Designing a minibinder against a Microvirga integral membrane protein

A site built mostly from beta strands poses a mixed chemical problem. Here aromatic and aliphatic side chains lie among threonines and charged residues, so a binder must cover nonpolar surface without burying polar groups that have no partner. The target is an integral membrane protein from Microvirga, possibly just one domain of it. All structures and effects on binding described here are computed, and none has been measured.

Target sequence: MTLSLALAFFLAATLGADAAPAKSKTTPRAGQLAQTVTVSGECTRLVQAGQPVAGCKNILVNTNYSTGVSGYWFMTGNSIVSFAGDGARRLEQASGHVIQSIERVFLTDTAKPAQEEDATEETAIGFCRFSDMTERGSTIECVAHTRAGLYEGAFVTDGNPPKLDTFQLGR

Starting binder, 81 residues: MSAAARRRRRRKRRLIRAILEELREVDRRGSSSSSSSDDEDAEIAQLAFLLSALWELMSPNPSEETLDSIERQLRRFRRRR

Computed backbone of the complex, before any changes:
Amino acid sequence: MTLSLALAFFLAATLGADAAPAKSKTTPRAGQLAQTVTVSGECTRLVQAGQPVAGCKNILVNTNYSTGVSGYWFMTGNSIVSFAGDGARRLEQASGHVIQSIERVFLTDTAKPAQEEDATEETAIGFCRFSDMTERGSTIECVAHTRAGLYEGAFVTDGNPPKLDTFQLGR
Amino acid sequence: MSAAARRRRRRKRRLIRAILEELREVDRRGSSSSSSSDDEDAEIAQLAFLLSALWELMSPNPSEETLDSIERQLRRFRRRR
């Protein structure tokens, strides 16, 4: 009577290289296509580096780039705040709201363009939370923590149809 | 840095400045009593373009093709005024 015993192998730690989806690079590429959604409503809150700001405009622009970057623009008469992140990193909540990660905040001073040629860019940890922008009373709420302080934006839509535009920004 | 890279950076900065000037002009016109709905649609499209192009230009080292495309579109919007 002969018995063959197979040796047990130790576990291979399969590092999932789950094939990572093709990632957008941090460096933008020529040939960018931008799709914009412009929404009317009410800006109910804007905070720039910990300071509440008056005069937030009642128009919000969301731009989605072919690289996967998605940004939300809040404007005043003197500044623009952009909340930006990877538009593919979204979670749908049971309520139907969507949460998108925010990784950068841009602050542009529109009152002094000649001496302040570049926008202030801050690495951020935050998110925007939103619902269907075509529904009256839907909200877009962004919060981002940066080394310069807290950034917040809140917008409530009025139900007017959004304006959709597409721009070829490179090739 | 090469001379070509310096020229591209200066061109980028000029385009950013031009966009910011147009954003102020759009904001100023939006404060007036415009009555035309066609004018409102054109201003919204211009605003959306200006914001989208601005962010693209704030990236490090935008390509010549990006600069060319944005400059052409900026001139087109200016002519429609």

The binder's second helix lies across the target's strands, setting L47, A48, L51 and W55 against a surface that includes target T36, V61, W73 and M75. The first helix reaches target K57 and the stretch from T108 to E117, while the third follows the target's tail, Q168 to R171. Each step makes one or more replacements in the running best, initially this starting binder, and is judged against it.

Step 1, D41->L, ranks far lower. The aspartate in the second helix only grazes target K163, and the leucine variant cannot be placed reliably on the target. A negative charge near that lysine may matter more than the light contact suggests.

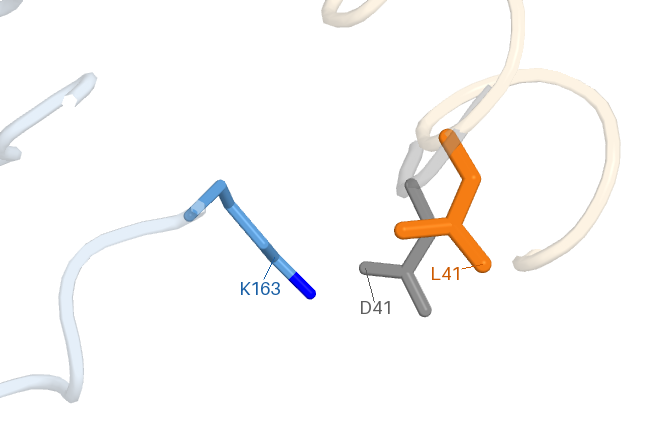
Binder D41->L beside target K163, with the old side chain gray, the new one orange and the target residue blue. Only one of the repeated predictions is pictured each time, with dashes for its possible hydrogen bonds; a bond that most other predictions lack is treated as absent in the text.

Step 2 makes L23->M and is predicted to bind much more weakly. This first-helix leucine just brushes target I80, yet with methionine the model finds no convincing complex. So faint a contact does not explain the loss.

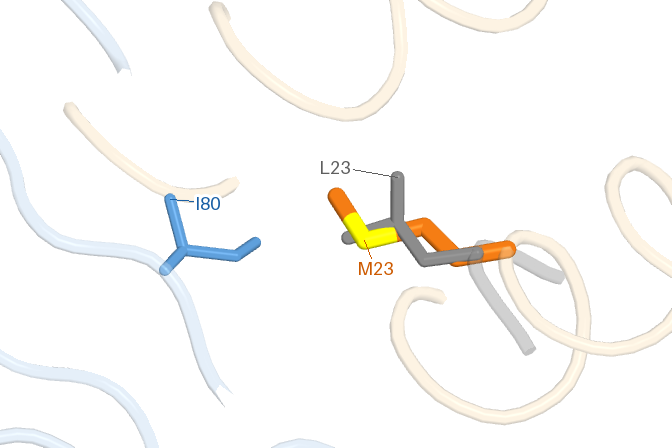
Binder L23->M with target I80.

With A48->T, step 3 ranks far worse. The alanine sits against target T36 and F167, and the variant's position is uncertain. Threonine adds a branch and a hydroxyl close to the backbone, probably where there is little room for more than a methyl group.

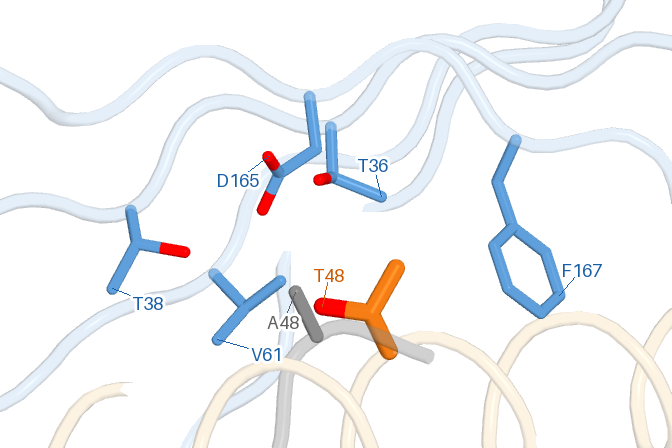
Binder A48->T among target T36, T38, V61, D165 and F167.

Step 4 combines L47->I + W55->I + S69->A and is predicted to bind far worse. Beforehand, L47 rests on target M75, W55 covers a patch including target Y65, W73 and F106, and S69 hydrogen-bonds to the backbone of target Q168. Two nonpolar side chains change shape and a hydroxyl disappears. No dependable complex results, and the blame cannot be assigned to any one replacement.

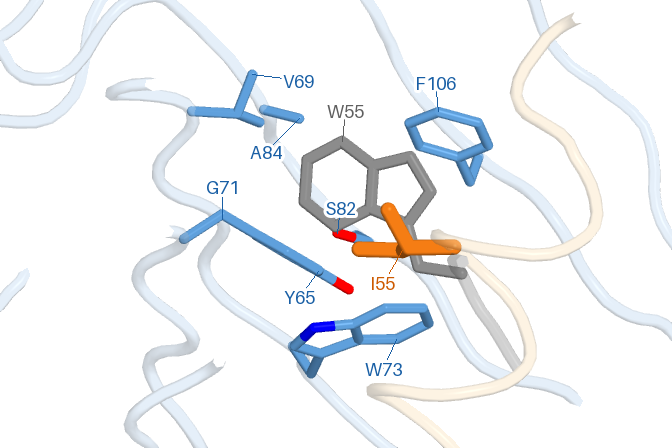
Binder W55->I with target residues including Y65, V69, W73 and F106.

Step 5, E56->D, ranks lower. The glutamate lies against target Q32, whereas the shorter aspartate hydrogen-bonds to it and touches target L169. These contacts do not account for the decline, a reminder that a new hydrogen bond need not be a net gain.

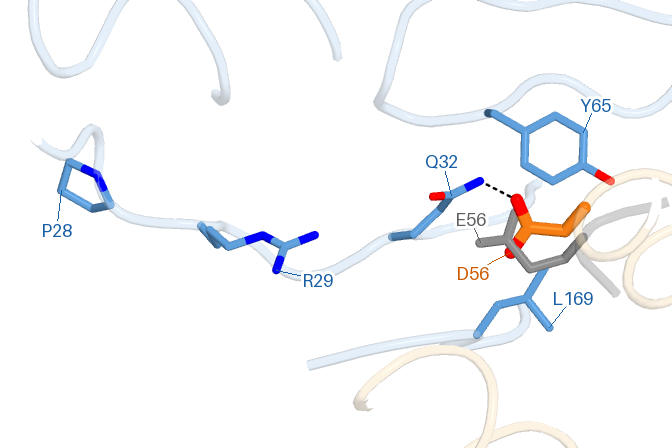
Binder E56->D near target Q32, Y65 and L169.

In step 6, T66->V is predicted to bind more weakly. Both side chains only skim target L169 and G170. Binder E65 gains contact with target G170, but hydrogen bonds are lost from binder S52 to target T63 and from binder Q73 to the backbone of target Q168. Exchanging a hydroxyl for a methyl may shift how the helices sit.

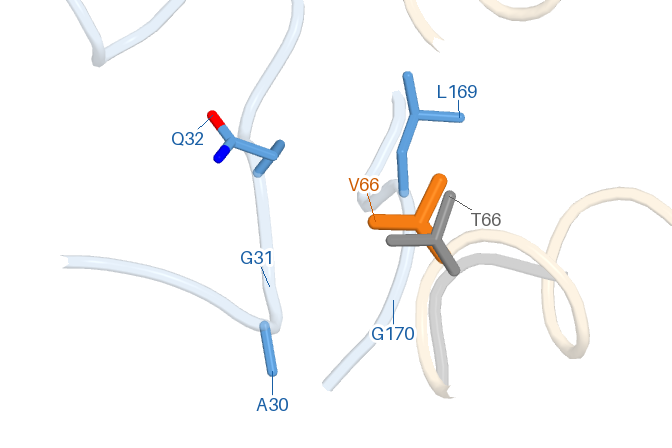
Binder T66->V near target Q32, L169 and G170.

Step 7 tries L47->F, which ranks far lower. Leucine meets target M75, but with phenylalanine the binder has no well-defined placement. The ring is nonpolar too, so its bulk or shape is the likelier problem.

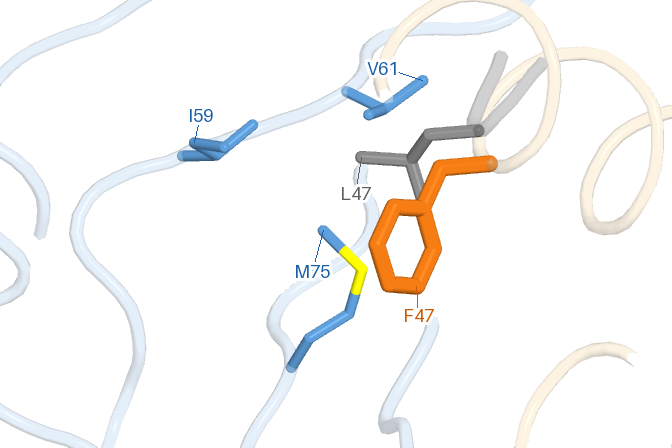
Binder L47->F facing target I59, V61 and M75.

Step 8, L20->Q + L51->V + S63->M, ranks about the same. Q20 makes lighter contact with target T108 than leucine does, V51 keeps target V61 and W73 but gives up M75 and I80, and M63 just reaches target R29. Meanwhile binder L54 picks up target T108, and binder E56 picks up target Y65. Losses and gains may cancel, and the replacements are not kept.

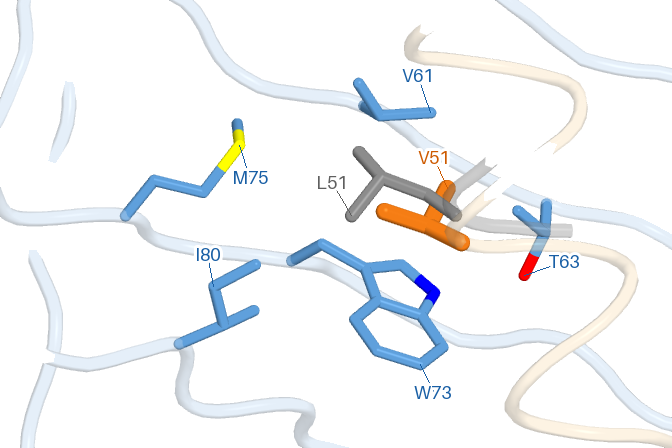
Binder L51->V with target V61, T63, W73, M75 and I80.

Step 9 introduces I16->R + R17->W + R24->M and is predicted to bind worse. R16 forms a new salt bridge with target D118, and W17 lies on target P113 and A114. However, M24 lacks the arginine's hydrogen bond to the backbone of target T110, and the same hydrogen bonds disappear as in step 6. The losses may outweigh the gains, though the individual effects cannot be separated.

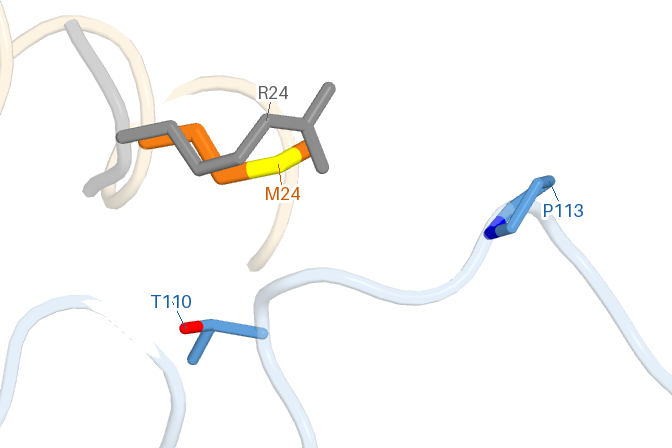
Binder R24->M beside target T110 and P113.

I44->V + F49->L + I70->A, in step 10, ranks much worse. In the running best, I44 contacts target T38 and K163, F49 contacts target F167 and L169, and I70 also meets that leucine. All three side chains shrink, and the model no longer settles on a complex, plausibly because too much nonpolar contact goes at once.

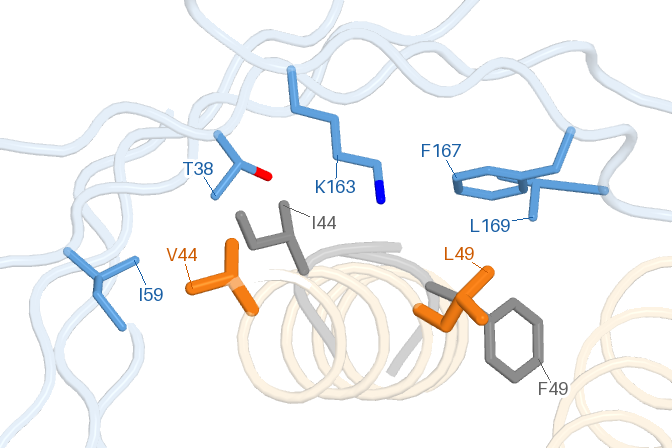
Binder I44->V + F49->L with target T38, I59, K163, F167 and L169.

Step 11, L20->W + L47->T + S63->D, is predicted to bind far more weakly. L20 and L47 originally meet target T108 and M75 respectively, while S63 has no lasting partner. The variant gives no trustworthy arrangement to inspect. Crowding at binder position 20 and added polarity at 47 are both possible causes.

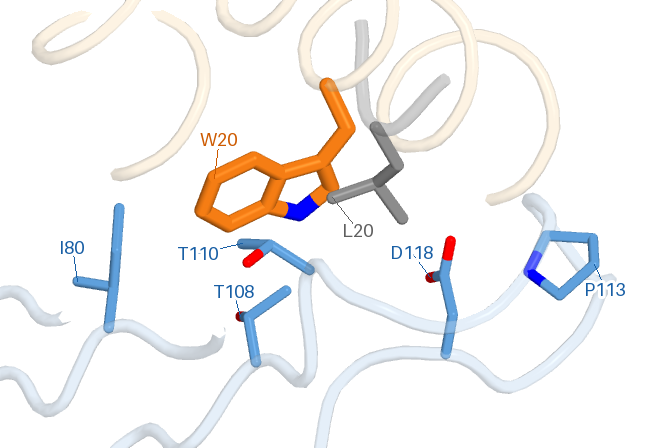
Binder L20->W among target I80, T108, T110, P113 and D118.

Step 12 makes D27->G + S52->N + P60->L and ranks far lower. It removes the salt bridge from D27 to target K57, enlarges a serine that hydrogen-bonds to target T63, and replaces a loop proline with no stable target contact. The resulting complex is too uncertain to show which matters.

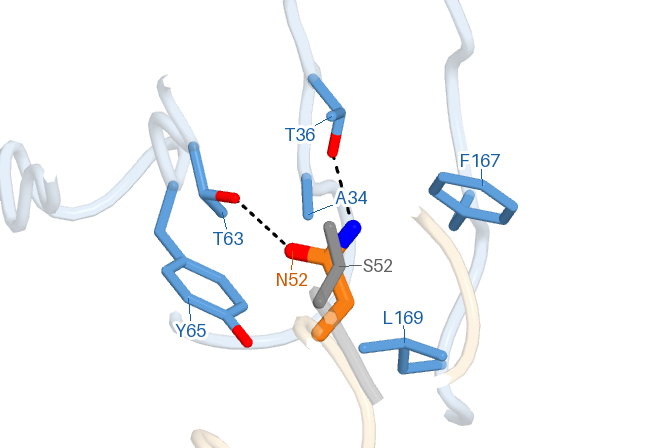
Binder S52->N near target T36, T63, Y65 and F167.

Step 13, V26->L, ranks higher. Neither side chain keeps in contact with the target, so the interface offers no explanation. Leucine favors helices more than valine does and might steady the first helix. This variant becomes the running best.

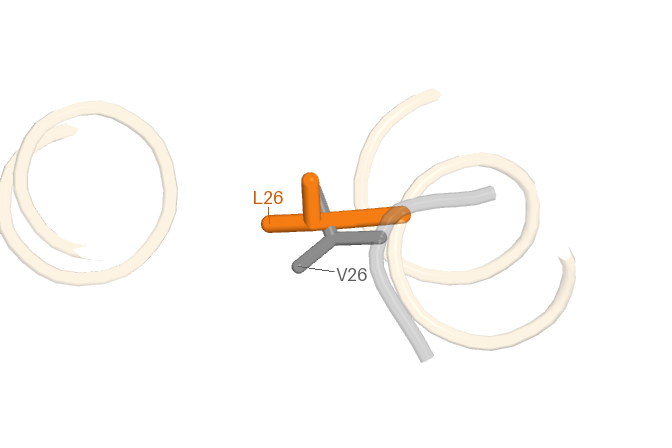
Binder V26->L, with no target residue near enough to draw.

Step 14 adds L54->M and is predicted to bind much worse. The leucine's light touch on target T108 disappears. Although binder E56 gains target Y65, the third helix loses contacts with the target's tail: E65 with target R171, S69 with target L169, and the Q73 hydrogen bond to target Q168. The replacement may therefore disturb the binder's seating well beyond its own position.

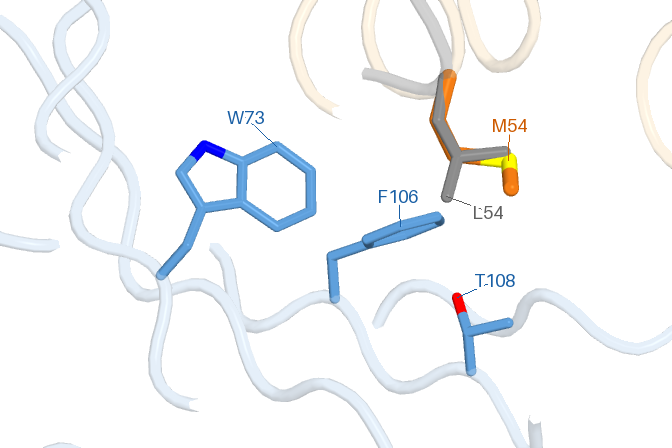
Binder L54->M with target W73, F106 and T108.

With R24->E, step 15 ranks far worse. The arginine lies against target T110, and the glutamate variant cannot be positioned with confidence. Reversing the charge may be unfavorable beside a loop whose backbone carbonyls can accept hydrogen bonds from arginine.

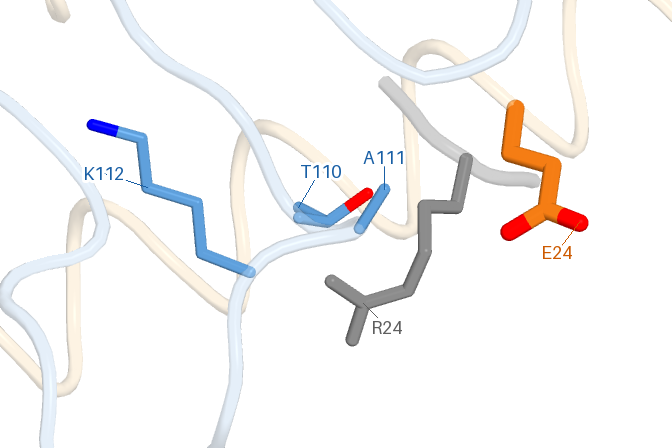
Binder R24->E beside target T110, A111 and K112.

Step 16, I70->V, leaves the ranking essentially unchanged. Both residues only brush target L169, so the missing carbon seems to contribute little. The running best keeps isoleucine.

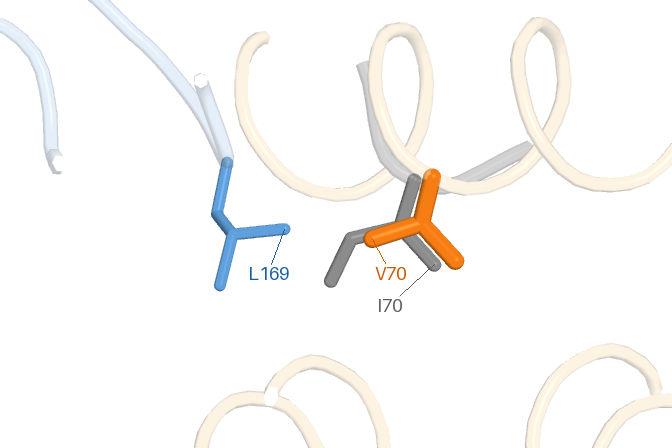
Binder I70->V next to target L169.

In step 17, D27->L is predicted to bind far more tightly. The salt bridge to target K57 gives way to a backbone hydrogen bond with that residue, and the leucine nestles against target K57, M75 and I80. Binder R13 also gains contact with target E116, while binder E21 meets target P113 and hydrogen-bonds to the backbone of target A114. An exposed salt bridge competes with water, so covering the neighboring nonpolar patch is probably worth more. L27 joins L26 in the running best.

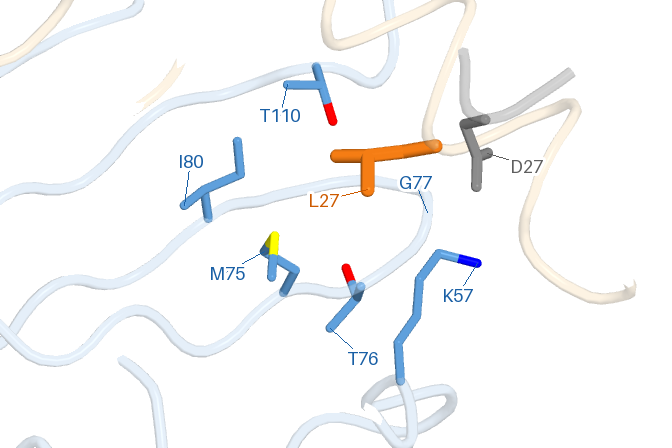
Binder D27->L with target residues including K57, M75 and I80.

Step 18, L20->I + W55->G + E56->A, is predicted to bind better. I20 keeps the leucine's contacts with target T108, A114 and A119 and adds D118. G55 surrenders most of the tryptophan's contacts, and A56 lacks the glutamate's hydrogen bond to target Q32. Binder L54 now settles on target W73 and T108, and binder E65 on target G170, although binder R13 loses a salt bridge to target E116 and binder E21 loses its packing against target P113 and A114. Removing bulk may let the second helix sit differently, but no single replacement can take the credit. All three are kept.

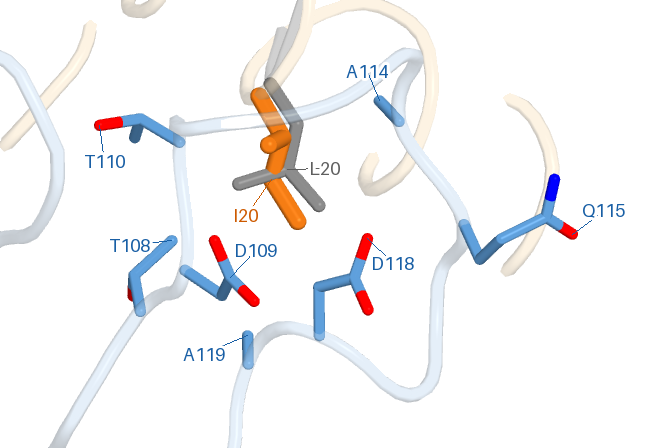
Binder L20->I among target T108, A114, D118 and A119.

The overall best carries L20->I + V26->L + D27->L + W55->G + E56->A. It ranks far higher than the start, and its interface is modelled with confidence.

Final binder: MSAAARRRRRRKRRLIRAIIEELRELLRRGSSSSSSSDDEDAEIAQLAFLLSALGALMSPNPSEETLDSIERQLRRFRRRR

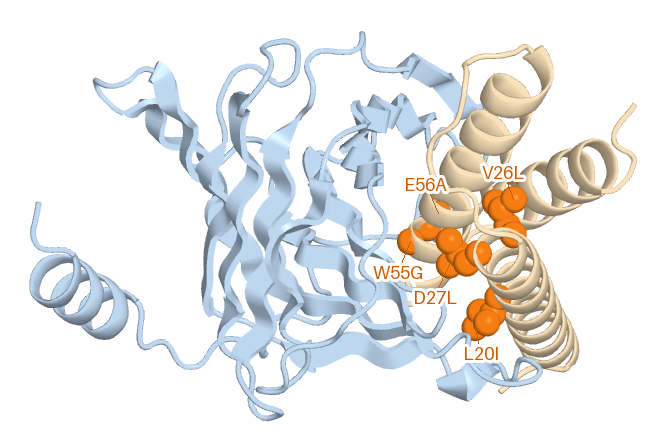
The final complex, with the target pale blue, the binder pale orange and side chains that differ from the start as orange spheres.

The predictions favor a closely fitted nonpolar center, with binder leucines at 27, 47 and 51 covering target V61, W73, M75 and I80. Beside them they favor a small alanine at binder 48, against target T36 and F167, and leucine over methionine at 23 and 54. Binder I44, F49 and M58 extend this surface, though none is tested alone. Tryptophan at binder 55 is dispensable, at least alongside I20 and A56, and leucine is preferred to valine at 26, away from the interface.

Around that center, the favored binder keeps aspartate at 41 near target K163, arginine at 24 along the target's T110 to P113 loop, and polar T66, S69 and Q73 for hydrogen bonds to the backbone of the target's tail. The predictions argue against extra bulk at binder 47 or 48, leucine at 41, a negative charge at 24 and valine at 66. At binder 27, they prefer nonpolar contact with target M75 and I80 to a salt bridge with target K57.